# Reshaping a nanobody against ribonuclease VapC

The target is ribonuclease VapC from Thermococcaceae.

Target sequence: MGGVAVVDTNVLLYSVNRSSERYEEARDIINSLDRIVLPTIVVYEFVWNLAVAGASPQEAERTLSKILLNERVALADDRGYLLSAFELFGNLGLKHYNDSVILAIAKEVGTLASYDKKLRNRARKVGIKTIPEVLE

Starting nanobody, numbered sequentially like the target: QVQLQESGGGLVQAGGSLRLSCAASGSTSSISSAGWYRQAPGKQRELVAVIISESTSYADSVKGRFTISRDNAKNTVYLQMDSLRPEDTAVYYCNADLKDEVVDDYWGQGTQVTVSS

Here is the predicted structure of the unmutated complex.
Amino acid sequence: MGGVAVVDTNVLLYSVNRSSERYEEARDIINSLDRIVLPTIVVYEFVWNLAVAGASPQEAERTLSKILLNERVALADDRGYLLSAFELFGNLGLKHYNDSVILAIAKEVGTLASYDKKLRNRARKVGIKTIPEVLE
Amino acid sequence: QVQLQESGGGLVQAGGSLRLSCAASGSTSSISSAGWYRQAPGKQRELVAVIISESTSYADSVKGRFTISRDNAKNTVYLQMDSLRPEDTAVYYCNADLKDEVVDDYWGQGTQVTVSS
């Protein structure tokens, strides 16, 4: 596969949870990318979800460290997108601001990896490719 | 294919020592982080020690008695267990991840440690 993608929270979560029905697909997506772009909001959401799932602080730190220390992972500089999200996606409304920032970053990157049907639909409307290409 | 092989378990008297090893094979990539876990009969698997790069941390029950370390040249992680107690009796598992993989981790098959009183 290869290439560069912004990776959404649900892809990360499935990729580290062996009991998830999407584990294998999410893992393969992550491992196939040459470069993974993580918006900072995705990292915060990821850690929150690990806590909800009962992970200890030590387990969460280890999991996050593995991801963030990998050479293929780049943390996005959200500062450049905080205001442009209003300009590019202002018609989504304020309740979708987090999604708008993710989409603004993905617009520049070109590809979004996500299992969120609504976020994927919004991405495709502005020319962002989505992976997986089709949800089952 | 990447495999983790634990070794060094066995039967030991209380107060004794064991050194567990966890060697990664099937890849040229180095271990990035590793953890030792243990599971006693009828209990849930619990974290014992973690090494991330050069940083280590330990469960309270083993602090001061166990030491996690690694040898990058041998792609091996160790658990030195000193002052062993009967309650340390468990199957010990190694979990490790490699530098060239983003999310994959690997488990060994486990090695039995039995501490007699």
């Amino acid at each position: 596969m290869g290439g560069v993608a912004v990776v959404d929270t649900n892809v990360l979560l499935y990729s580290v949870n062996r009991s998830s029905e999407r584990y294998e697909e999410a893992r393969d997506i992550i491992n196939s990318l040459d470069r993974i772009v993580l918006p900072t909001i995705v990292v915060y959401e990821f850690v929150w979800n690990l806590a909800v799932a009962g992970a200890s602080p030590q387990e969460a730190e280890r999991t996050l460290s593995k991801i963030l220390l990998n050479e293929r992972v780049a943390l996005a500089d959200d500062r450049g997108y905080l205001l442009s999200a209003f300009e590019l996606f202002g018609n989504l409304g304020l309740k979708h601001y987090n999604d708008s920032v993710i989409l603004a970053i993905a617009k520049e990157v070109g590809t979004l990896a996500s299992y969120d049907k609504k976020l994927r639909n919004r991405a495709r409307k502005v020319g962002i490719k989505t992976i997986p290409e089709v949800l089952e | 294919q990447v495999q983790l092989q634990e070794s060094g378990g066995g039967l030991v008297q209380a107060g004794g020592s064991l050194r567990l090893s966890c060697a990664a094979s099937g890849s040229t990539s180095s271990i990035s982080s590793a953890g030792w876990y243990r599971q006693a009969p009828g209990k849930q698997r619990e974290l014992v020690a973690v090494i991330i790069s050069e940083s280590t941390s330990y469960a309270d029950s083993v602090k001061g008695r166990f030491t996690i370390s690694r040898d990058n040249a041998k792609n091996t992680v160790y658990l030195q267990m000193d002052s062993l107690r009967p309650e340390d009796t468990a199957v010990y598992y190694c979990n490790a991840d490699l530098k060239d993989e983003v999310v994959d981790d690997y488990w060994g098959q486990g090695t039995q440690v039995t501490v007699s009183s």

All structures and outcomes here are computed rather than measured, and real binding may differ.

## 1. Positions 52 and 100

The binder bearing isoleucine 52 to asparagine and aspartate 100 to methionine is predicted to engage the target far less tightly than the starting design. Originally, Ile52 in CDR2 rests against the target's Glu61 and Arg62, while Asp100 in CDR3 only grazes Asn70 and Arg72. The candidate cannot be placed reliably on the target. Polar asparagine may be a poor cover for the carbon stems of Glu61 and Arg62, but either edit could be responsible.

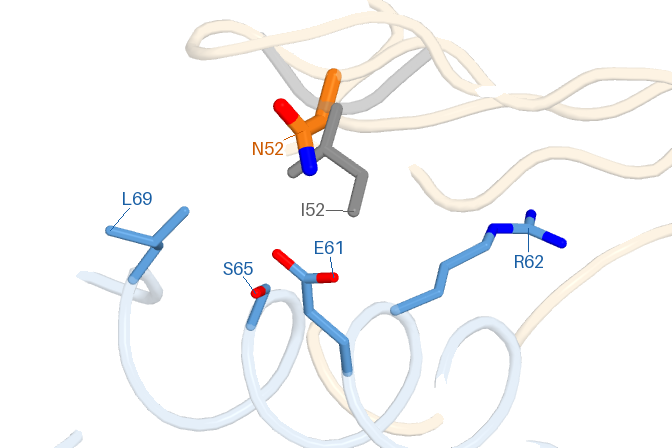
Isoleucine 52 to asparagine, overlaid on the earlier pose near Glu61 and Arg62, with the old side chain gray, the new one orange and target residues blue. Here and below, any dashes link polar atoms that lie close in one sampled model; the discussion ignores those that don't recur across predictions.

## 2. Position 97

With aspartate 97 to glutamate, the predicted association deteriorates sharply. Asp97 in CDR3 forms a salt bridge with the target's Arg62 and lies against Lys66, whereas the glutamate variant has no dependable binding mode. Since the charge is unchanged, the extra methylene probably puts the carboxylate in the wrong place.

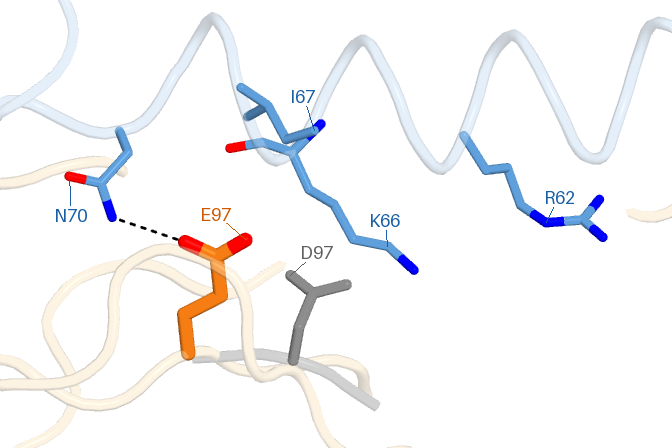
Aspartate 97 to glutamate, with the target's Arg62 and Lys66.

## 3. Position 95

The model indicates that asparagine 95 to threonine greatly weakens the interface. Asn95 in CDR3 hydrogen-bonds to the target's Arg62 through both backbone and side chain. The new contacts are uncertain, but threonine, shorter and branched near the backbone, probably cannot present an acceptor where the amide does.

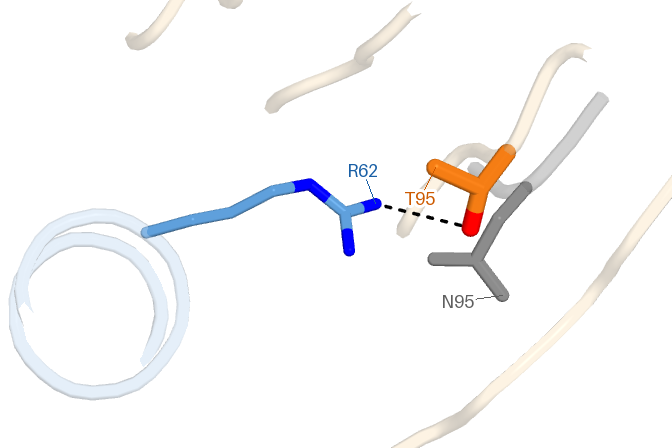
Asparagine 95 to threonine, beside the target's Arg62.

## 4. Positions 102 and 105

The binder bearing valine 102 to isoleucine and aspartate 105 to tryptophan, both in CDR3, is expected to hold the target less tightly than the starting design. Val102 nestles among the target's Ile30, Ile36, Ile67 and Asn70, and Asp105 meets Arg18 with a salt bridge and a backbone hydrogen bond. The candidate's placement is doubtful. Tryptophan cannot keep the salt bridge and isoleucine may crowd the hydrophobic patch, though the effects cannot be separated.

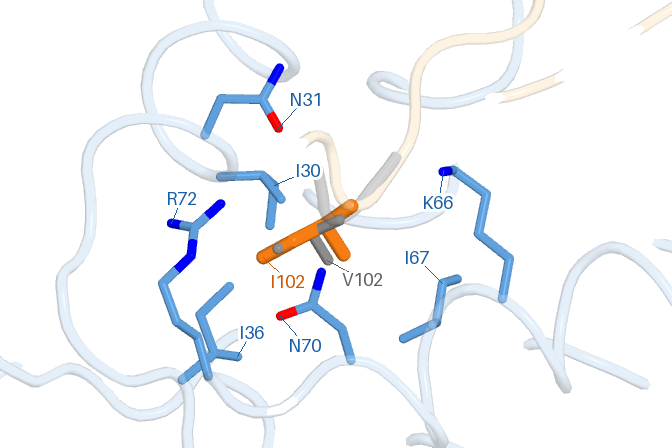
Valine 102 to isoleucine, among the target's Ile30, Ile36, Ile67 and Asn70.

## 5. Positions 35 and 100

With glycine 35 to aspartate and aspartate 100 to tryptophan, the modelled association falls off steeply. Gly35 in CDR1 lies just within reach of the target's Arg62, and Asp100 skirts Asn70 and Arg72. A carboxylate near arginine might seem attractive, yet no credible complex emerges. Either site may lack room for its new side chain.

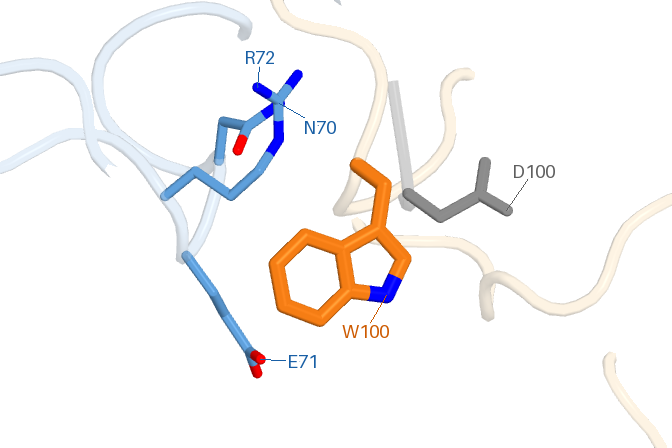
Aspartate 100 to tryptophan, near the target's Asn70, Glu71 and Arg72.

## 6. Positions 35 and 100

The model indicates that glycine 35 to alanine together with aspartate 100 to serine strengthens the interface. Like glycine, Ala35 only brushes the target's Arg62. Ser100 gains a backbone hydrogen bond to Arg72, and the backbones of the binder's Val102 and Val103 now bond to the target's Asn31.

These main-chain gains suggest that CDR3 settles more closely against the target, although neither edit can be credited alone. Both are carried forward in what is now the best design so far.

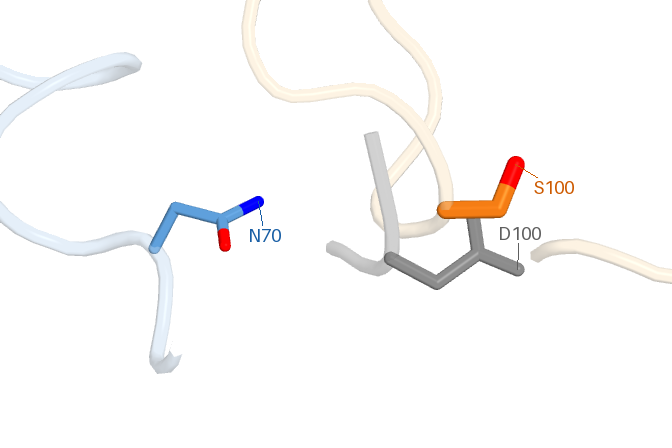
Aspartate 100 to serine, beside the target's Asn70.

## 7. Positions 35 and 106

The binder bearing alanine 35 to tryptophan and tyrosine 106 to glutamine is predicted to engage the target far less tightly than the best design so far. Ala35 has only a glancing contact with the target's Arg62, as Tyr106 in CDR3 does with Arg18. The candidate finds no reliable position. An indole may disrupt the binder residues surrounding Arg62, though losing the tyrosine could also matter.

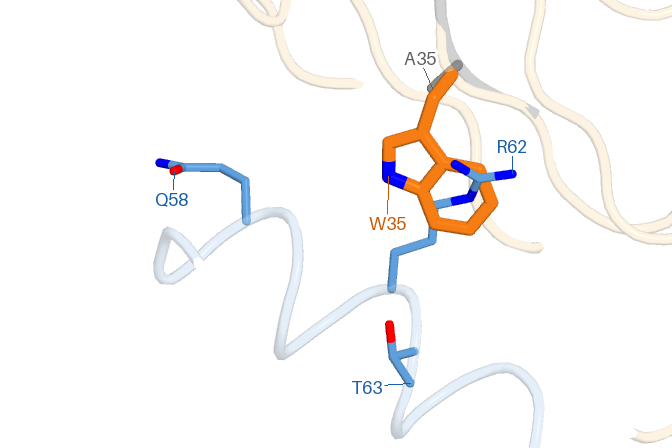
Alanine 35 to tryptophan, overlaid on the earlier pose near the target's Gln58, Arg62 and Thr63.

## 8. Positions 32 and 33

With serine 32 to tryptophan and serine 33 to aspartate, both in CDR1, the computed association deteriorates badly. Ser32 lies at the fringe of the target's Lys66, while Ser33 hydrogen-bonds to Arg62. The new arrangement is unresolved. Aspartate complements arginine in charge, but it may fit less well than the small hydroxyl, or the neighbouring tryptophan may obstruct the approach.

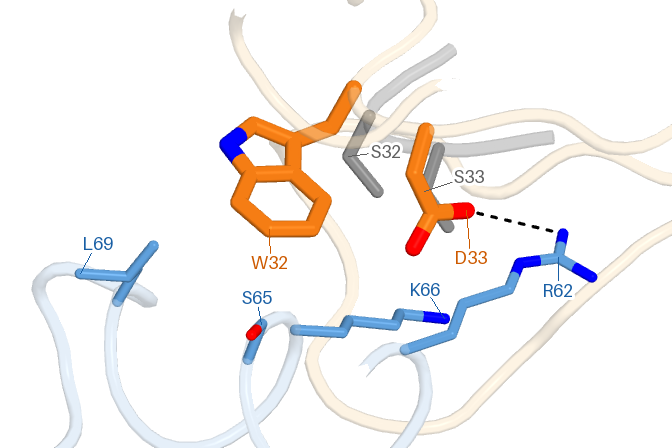
Serine 32 to tryptophan and serine 33 to aspartate, near the target's Arg62 and Lys66.

## 9. Positions 100 and 103

The model indicates that serine 100 to tryptophan with valine 103 to tryptophan severely weakens the interface. Beforehand, the Ser100 backbone bonds to the target's Arg72, and Val103 fits among Ser15, Val16, Arg27, Ile30 and Ile67 while its backbone bonds to Asn31. No convincing pose remains. The hollow around Val103 is probably too small for an indole, although tryptophan 100 also appears in unfavourable candidate 5.

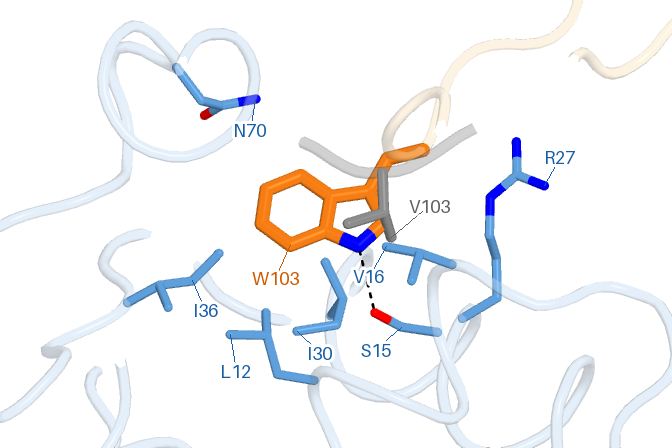
Valine 103 to tryptophan, among the target's Ser15, Val16, Arg27 and Ile30.

## 10. Position 52

The binder bearing isoleucine 52 to aspartate is expected to engage the target less tightly than the best design so far. Ile52 leans on the target's Arg62, while the aspartate variant cannot be confidently positioned. As with asparagine earlier, a short polar group probably gives up useful nonpolar contact, and the nearby Glu61 of the target may repel the added charge.

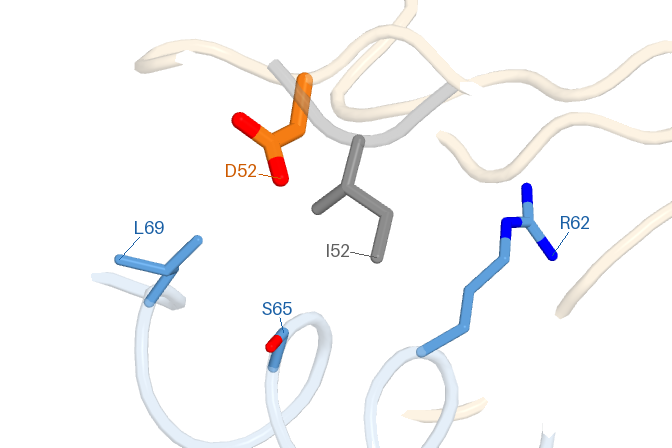
Isoleucine 52 to aspartate, near the target's Arg62, Ser65 and Leu69.

## 11. Positions 57 and 97

With serine 57 to alanine and aspartate 97 to glutamine, the predicted association declines heavily. Ser57 in CDR2 scarcely reaches the target's Gln58, whereas Asp97 pairs with Arg62 and rests on Lys66. The candidate's contacts are uncertain. Glutamine has glutamate's extra length and lacks its charge, making it the likelier cause, though the serine edit is not tested alone.

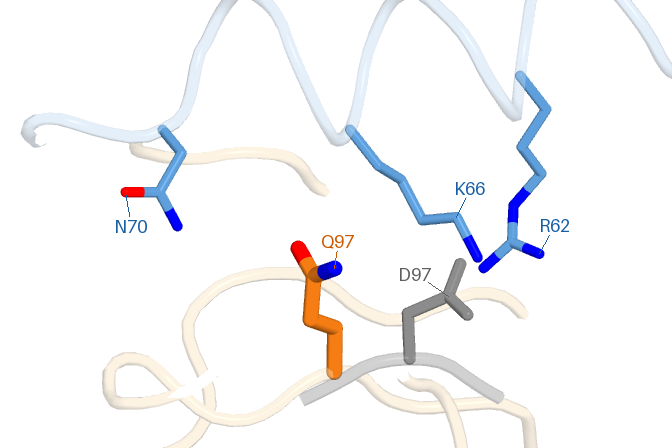
Aspartate 97 to glutamine, with the target's Arg62, Lys66 and Asn70.

## 12. Positions 96 and 104

The model indicates that alanine 96 to tyrosine with aspartate 104 to tryptophan, both in CDR3, greatly weakens the interface. Ala96 is marginally in contact with the target's Arg62. Asp104, which forms a salt bridge with Arg27 in the starting design, now only skims Arg27 and Lys66. No trustworthy complex results, perhaps because one or both aromatic groups distort the loop.

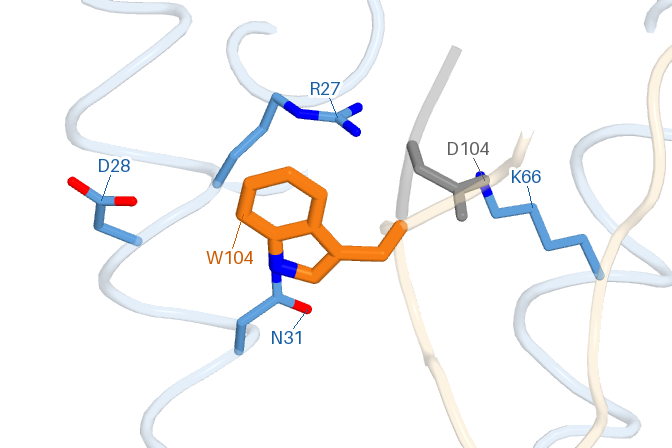
Aspartate 104 to tryptophan, near the target's Arg27, Asn31 and Lys66.

## 13. Position 104

The binder bearing aspartate 104 to glycine is predicted to engage the target far more tightly than the best design so far. Glycine keeps the same faint contact with the target's Arg27 and Lys66, so the contacts do not explain the gain. Its backbone freedom may ease the turn beside the binder's Val102 and Val103. The edit is carried forward.

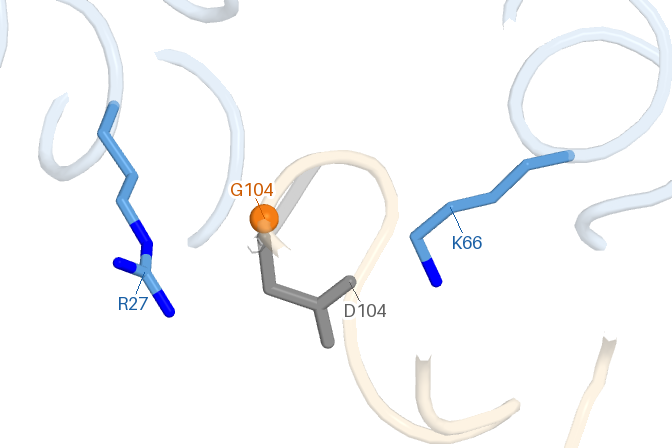
Aspartate 104 to glycine, with the target's Arg27 and Lys66.

## 14. Position 33

With serine 33 to asparagine, the modelled association deteriorates markedly. Ser33 lies against the target's Arg62 and hydrogen-bonds to it, whereas Asn33 loses both interactions and merely grazes Lys66. The site seems to need serine's compactness as well as its polarity, which would also fit the earlier result with aspartate.

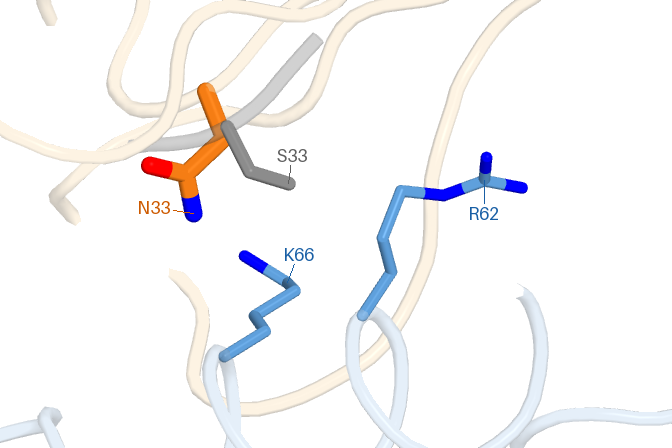
Serine 33 to asparagine, near the target's Arg62 and Lys66.

## 15. Position 52

The model indicates that isoleucine 52 to methionine strengthens the interface. In the best design so far, Ile52 contacts the target's Glu61, Arg62 and Ser65; Met52 retains Glu61 and Arg62 but not Ser65. The gain may therefore reflect a better fit, with a flexible nonpolar chain following the carbon stems of those residues as asparagine and aspartate cannot. This edit is also kept.

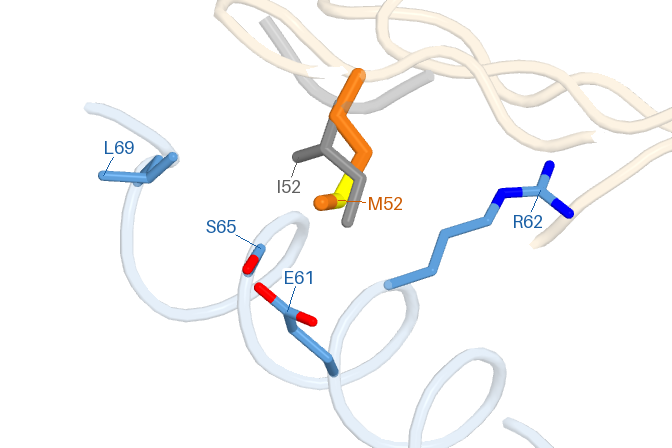
Isoleucine 52 to methionine, with the target's Glu61, Arg62 and Ser65.

## 16. Positions 97 and 101

The binder bearing aspartate 97 to arginine and glutamate 101 to tyrosine is expected to engage the target far less tightly than the best design so far. Asp97 by now forms salt bridges with both Arg62 and Lys66 of the target. Glu101 in CDR3 lies against Asn31, its backbone bonded to Lys66 and Asn70. The candidate has no reliable placement. Arginine beside these positive groups probably turns attraction into repulsion, while the tyrosine's share is unknown.

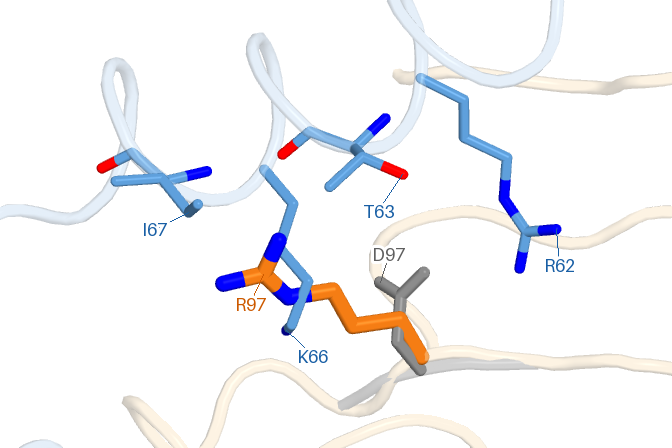
Aspartate 97 to arginine, overlaid on the earlier pose near the target's Arg62 and Lys66.

## What the target asks of a binder

The best design overall is candidate 15, which combines glycine 35 to alanine, isoleucine 52 to methionine, aspartate 100 to serine and aspartate 104 to glycine. Its interface is modelled with confidence, and it is predicted to bind far better than the starting design.

Final sequence: QVQLQESGGGLVQAGGSLRLSCAASGSTSSISSAAWYRQAPGKQRELVAVIMSESTSYADSVKGRFTISRDNAKNTVYLQMDSLRPEDTAVYYCNADLKSEVVGDYWGQGTQVTVSS

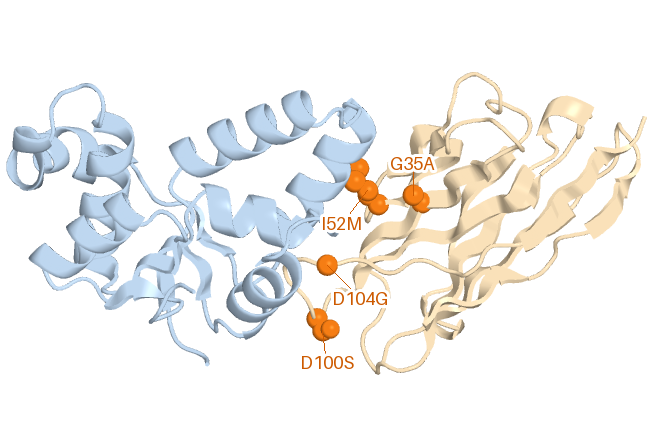
The final complex, with the target pale blue, the binder pale orange and the side chains that differ from the start as orange spheres.

The predictions favor a precise fit around the target's Arg62. The binder supplies a small hydroxyl at Ser33, an amide at Asn95 and a short carboxylate at Asp97, which also pairs with Lys66. Val50 and Met52 add nonpolar cover, and the framework's Tyr37 hydrogen-bonds to the target's Glu59 nearby.

They also favor keeping the compact Val102 and Val103 against the patch around the target's Ile30 and Ile67, and Asp105 opposite Arg18. The backbone of binder residues 98 to 103 bonds to the target's Lys66, Asn70, Arg72 and Asn31. Small residues suit positions 35, 100 and 104, with the clearest evidence for glycine at 104.

The predictions argue against short polar side chains at position 52 and against even conservative replacements at 33, 95 and 97. Every candidate that introduces a large aromatic residue also fares worse, though always with a second edit, so a lightly contacting position should not be assumed to have room to spare.